Designing a helical binder for a plant acyl carrier protein

This site on an acyl carrier protein from a flowering plant poses a problem of mixed chemistry: exposed hydrophobic side chains lie among acidic and polar ones. A binder has to cover the greasy surface without leaving the neighboring polar groups stripped of water and short of partners.

Target sequence: MQAARNAIRLLRSFPPPPPAALVWVPAGSRRVSSQASAAAVLLEKQEVTDRVLDLLRSCPFIDPSKVSPTANFKNDLQLDMLDNVQVMVAVEEEFAVEIPNSEADKISSAAHLIDYIAAHPQAK

Starting binder: SRREEIREKIFAILKNLFTIVRKIKDPKAFEEFRDVLKTVFEGEDDEDTLRAKLKEFSNEEVREALLTYLTEIRELVKELLELQ

All structures and all effects on binding described here are computed by prediction, and none comes from an experiment. Each variant is built on the running best and compared with it. Changed residues always belong to the binder, and their contact partners to the target.

At the start, binder helix 1 lies across target M81, L82, V85 and V89, while helix 2 meets target L82, D83 and Q86.

The first variant is F41M, in helix 2, where F41 has no stable partner. The modelled interface improves, and the variant becomes the running best. The binder shifts and M41 grazes target M81. A flexible methionine may fit this edge better than a rigid ring.

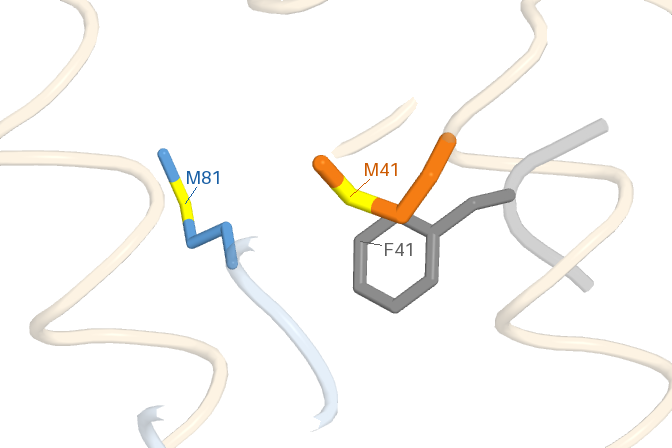
F41M near target M81, with the old side chain gray, the new one orange and target residues blue. The close-ups each come from a single predicted structure, whose polar contacts are dashed; the description keeps to bonds found in a majority of the models.

Next come F11H and E32R. F11, in helix 1, rests against target M81, V85, A104 and D105, while E32 in helix 2 has no lasting contact. The modelled interaction gets weaker, so both are dropped. H11 keeps V85 and hydrogen bonds to N101 but loses the other partners, and R32 finds none. The smaller ring may cover too little surface.

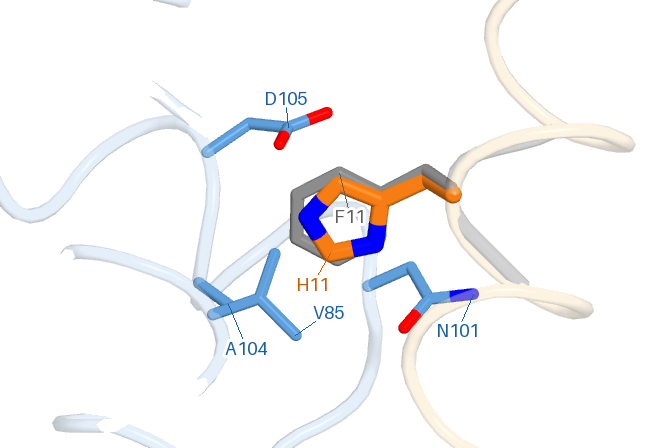
F11H with target V85, N101, A104 and D105.

R22E is paired with E31D. R22, in helix 1, touches target V89 and forms a salt bridge with E93; E31 in helix 2 is free of the target. The pair is predicted to be very harmful and is discarded. No reliable binding arrangement emerges, plausibly because E22 would face another negative charge in E93.

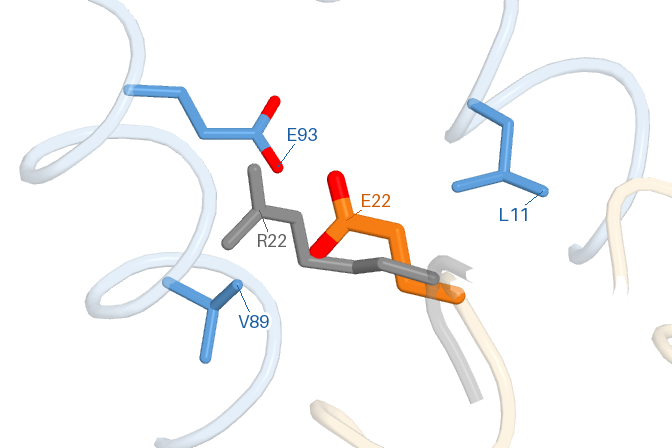
R22E overlaid on the earlier pose, with target L11, V89 and E93.

Another variant combines N16Q, P27N and E31M. N16 in helix 1 brushes target N101, and the two helix 2 residues have no partners. The modelled interface deteriorates, and the running best stands. None of the new residues holds the target, and in the shifted pose binder L14 leaves target M81. The contacts do not single out a cause.

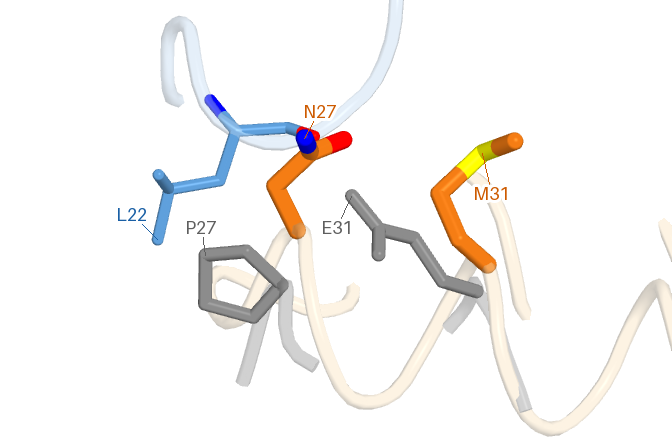
E31M and P27N with target L22.

E8R and K15E both alter charges in helix 1. E8 sits near the similarly charged target D105. K15 forms a salt bridge with target E92, hydrogen bonds to N101 and the I99 backbone, and touches A104. The modelled interaction gets much weaker, and neither change is kept. The complex can no longer be placed with confidence. Arginine should suit D105, so suspicion falls on E15, which cannot donate those hydrogen bonds and would repel E92.

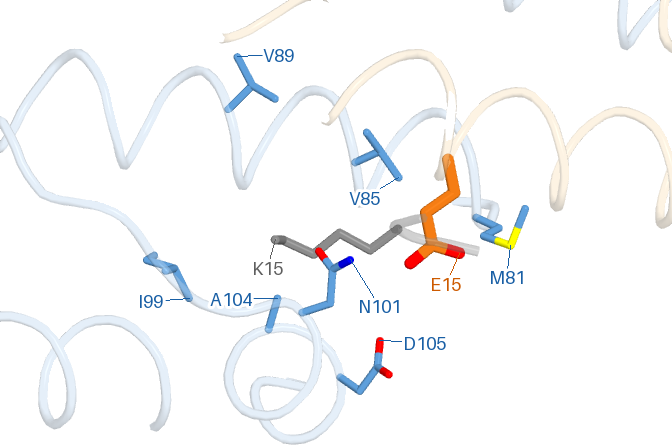
K15E among target V85, V89, I99, N101 and A104.

E32Q comes with M41F, which restores the original ring. E32 has no partner, and M41 lightly touches target M81. This combination is predicted to be harmful and is set aside. Neither new residue holds the target, which agrees with the earlier preference for methionine at 41.

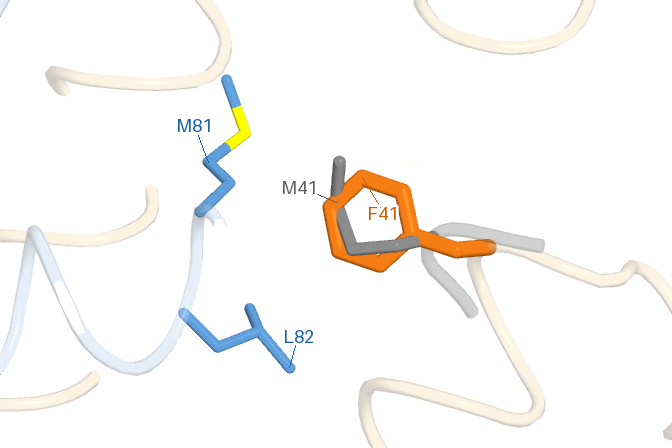
M41F near target M81 and L82.

Now consider F11R with F30L. F11 covers target M81, V85, A104 and D105, whereas F30 in helix 2 has no stable contact in the running best. The modelled interface improves, and both changes carry forward. R11 still lies against V85, but adds a hydrogen bond to N84 and a salt bridge with D105; L30 grazes Q86. Arginine probably suits this spot because its hydrocarbon stem covers the valine while its tip reaches polar partners.

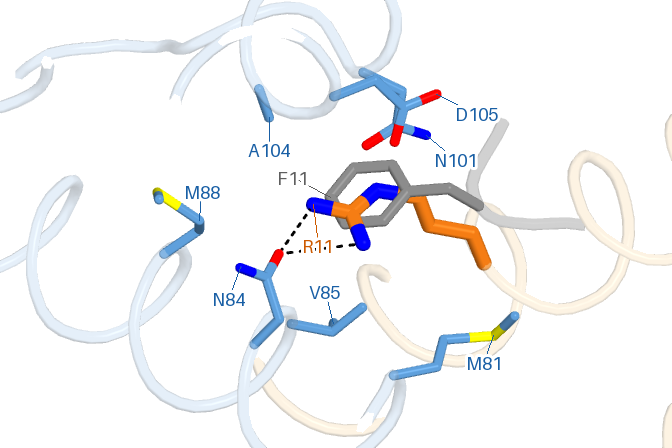
F11R with target M81, N84, V85 and D105.

R34Q is tried with A65G. R34, in helix 2, touches target F61 and L82, pairs with D83 and hydrogen bonds to Q86. A65 in helix 4 has no partner. The modelled interface deteriorates sharply, and the pair is rejected. Q34 meets only target I8, G65 meets nothing, and binder K38 loses its salt bridge with target D80. Losing a positive charge beside these acids is a likely cause, though glycine may also loosen helix 4.

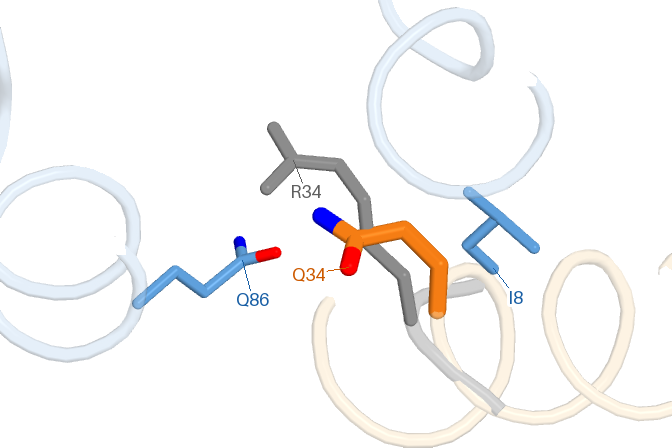
R34Q with target I8 and Q86.

T19I replaces a helix 1 threonine that only skims target V89. The modelled interaction gets stronger, giving a new running best. I19 sits more fully against V89, and binder R11 picks up target M81. Trading a hydroxyl for hydrocarbon probably gives the valine a better neighbor.

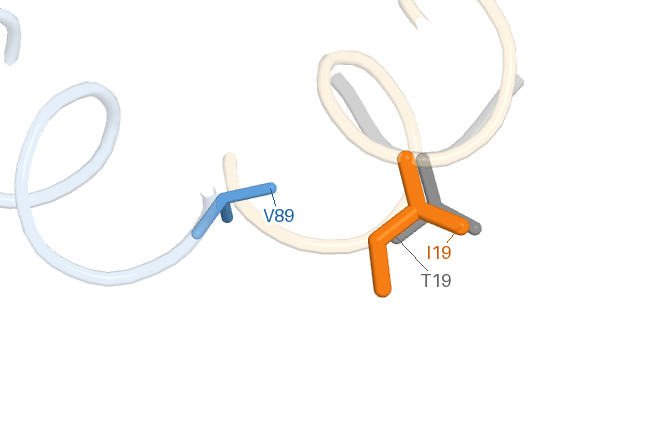
T19I beside target V89.

R22W and K23Y put aromatic rings on helix 1. R22 touches target A90 and pairs with E93, while K23 has no partner. Together they are predicted to be very harmful, and both are dropped. W22 meets target P19, L22 and E93, and Y23 meets F14, P16 and P17. These contacts apparently cannot replace the salt bridge, which R22E also removed.

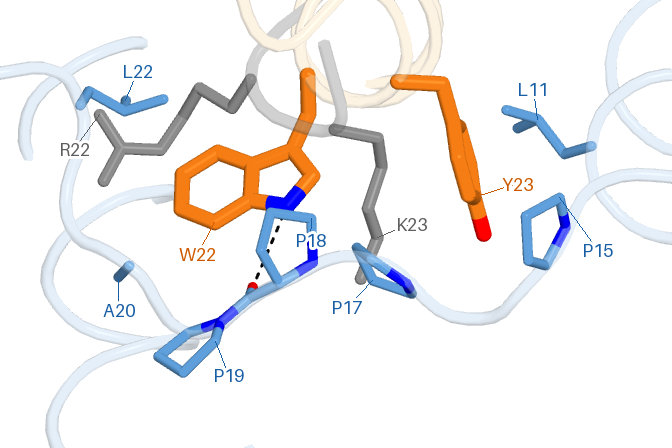
R22W and K23Y with target P17, P19 and L22.

L70A shortens a helix 4 residue that lies away from the target. It is predicted to be harmless but brings no clear gain, so L70 stays. A70 also has no partner, and a new salt bridge between binder K38 and target D83 makes no evident difference.

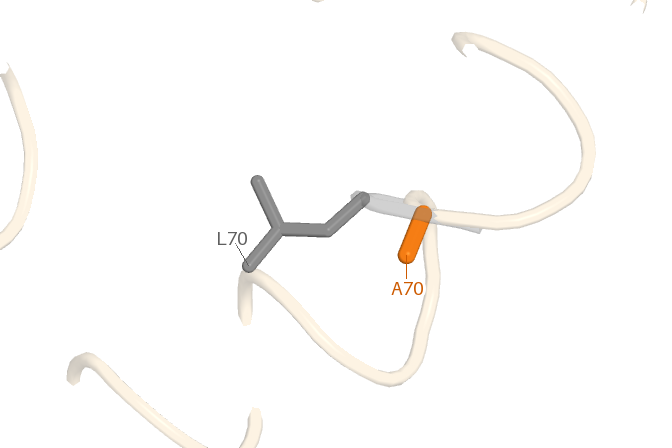
L70A, with no target residue close enough to draw.

In L37R, the old helix 2 leucine rests on target L82. The modelled interaction gets far weaker, and leucine is retained. The prediction finds no dependable pose. Although the target has acids nearby, this position faces hydrocarbon, where burying a charge is probably costly.

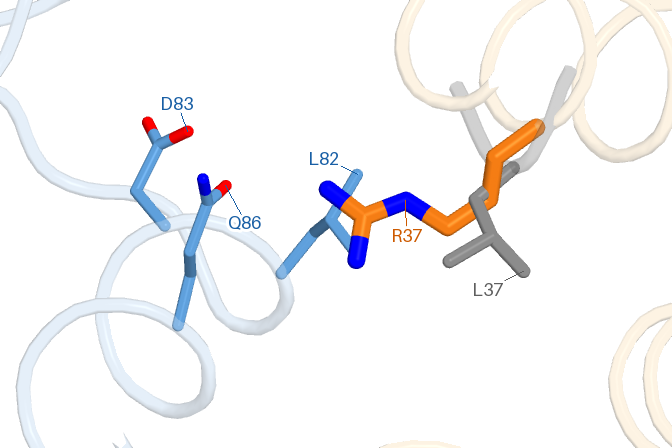
L37R overlaid on the earlier pose, with target L82, D83 and Q86.

F18Y adds a hydroxyl to a helix 1 ring nestled among target L82, V85, Q86 and V89. The modelled interface deteriorates greatly, so F18 stays. Y18 keeps V85 and Q86 but loses L82 and V89, suggesting that this niche has little room for an extra polar group.

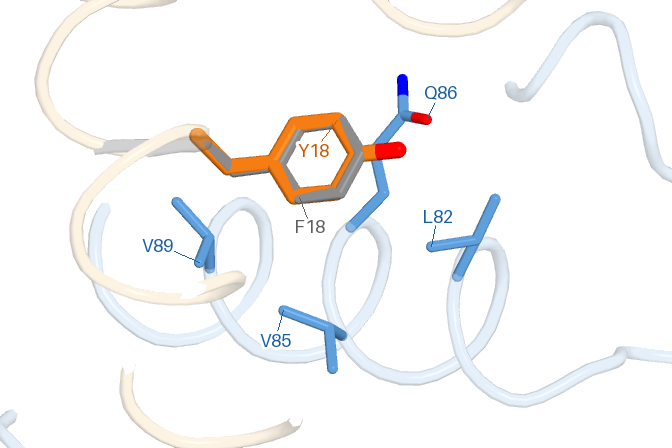
F18Y among target L82, V85, Q86 and V89.

E31I, L66I and Y69I arrive together. E31 brushes target P60, and the two helix 4 residues have no steady partners. The set is predicted to be harmful and is not kept. I31 is free, while I66 meets target L11 and I69 meets A7 and I8. Meanwhile binder R11 loses M81 and its salt bridge with D105, so the new contacts may come at the expense of better ones.

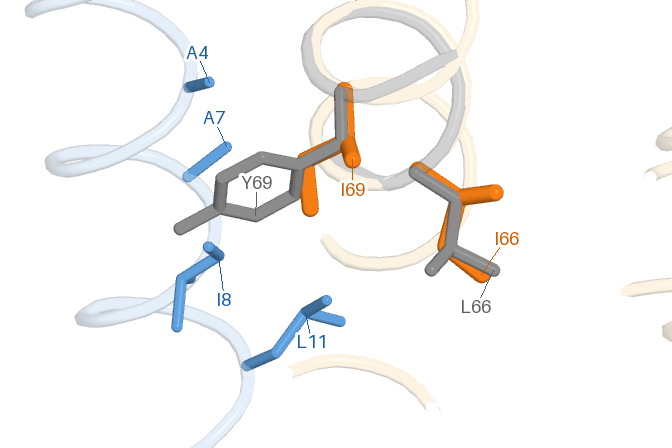
Y69I and L66I with target A4, A7, I8 and L11.

The following variant makes E8L, A12P and T39A. In helix 1, E8 now has no stable contact and A12 skims target N101; T39 in helix 2 has no partner. The modelled interaction gets stronger, and all three carry forward. L8 grazes target D105, P12 grazes N101, and A39 stays free. Removing an acid near D105 may help, but binder R11 loses its salt bridge there, so the contacts explain the gain poorly.

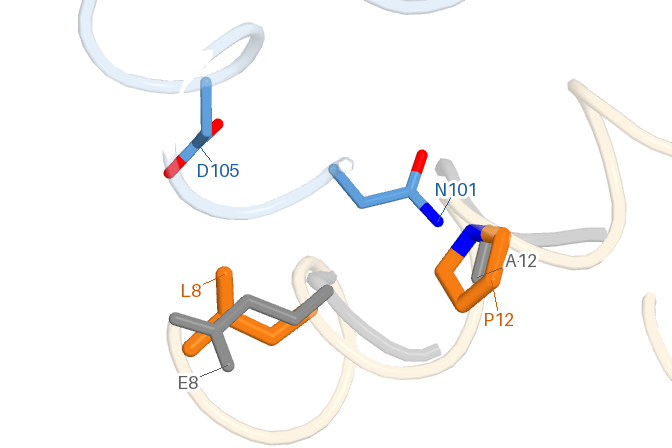
A12P and E8L with target N101 and D105.

L17F and A29V enlarge residues in helices 1 and 2 that have no lasting target contact. The pair is predicted to be helpful and joins the running best. Neither new residue gains a partner, but binder R7 settles against target D105, and binder L8 against N101 and S102. The benefit may be indirect, through the way the helices sit.

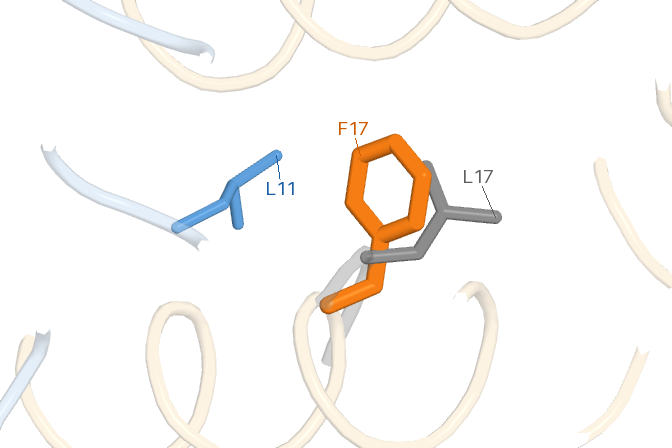
L17F near target L11.

R11N is combined with I20V, both in helix 1. R11 hydrogen bonds to target N84, touches V85, N101 and A104, and is again paired with D105. I20 lies against target L10, L11 and F14. The modelled interface deteriorates severely, and both changes are discarded. No trustworthy pose remains. Asparagine lacks arginine's reach and charge, and valine offers less surface, so either could contribute.

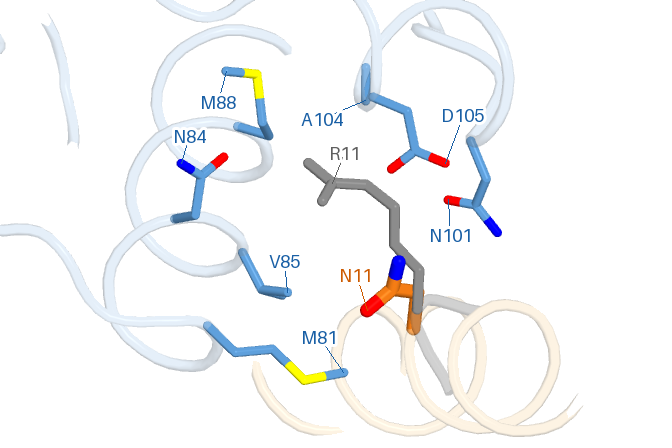
R11N with target N84, V85, N101 and D105.

The overall best carries E8L, F11R, A12P, L17F, T19I, A29V, F30L, T39A and F41M. Its modelled interface is far better than the starting one and is predicted with confidence.

Final binder: SRREEIRLKIRPILKNFFIIVRKIKDPKVLEEFRDVLKAVMEGEDDEDTLRAKLKEFSNEEVREALLTYLTEIRELVKELLELQ

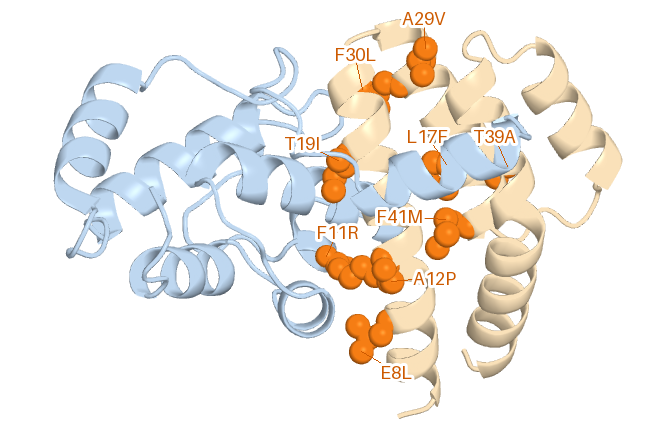
The final complex, with the target pale blue, the binder pale orange and side chains that differ from the start as orange spheres.

For this target, the predictions favor a hydrophobic center bordered by positive charges. Binder L14, F18 and L37 cover the patch around target L82, V85 and V89, while I10 and M41 meet target M81. Single changes support phenylalanine at 18, leucine at 37, methionine at 41 and isoleucine at 19, although I19 ends up against target P17.

Around that center, the predictions favor long basic side chains: binder R11 at target N84 and D105, K15 at E92, R22 at E93, and R34 and K38 at D83 and D80. This evidence is less direct, since these positions changed only alongside others or, for 38, not at all. The things to avoid are polar or charged groups in the hydrophobic center, acids facing the target's acids, and peripheral hydrophobic contacts gained at the cost of salt bridges.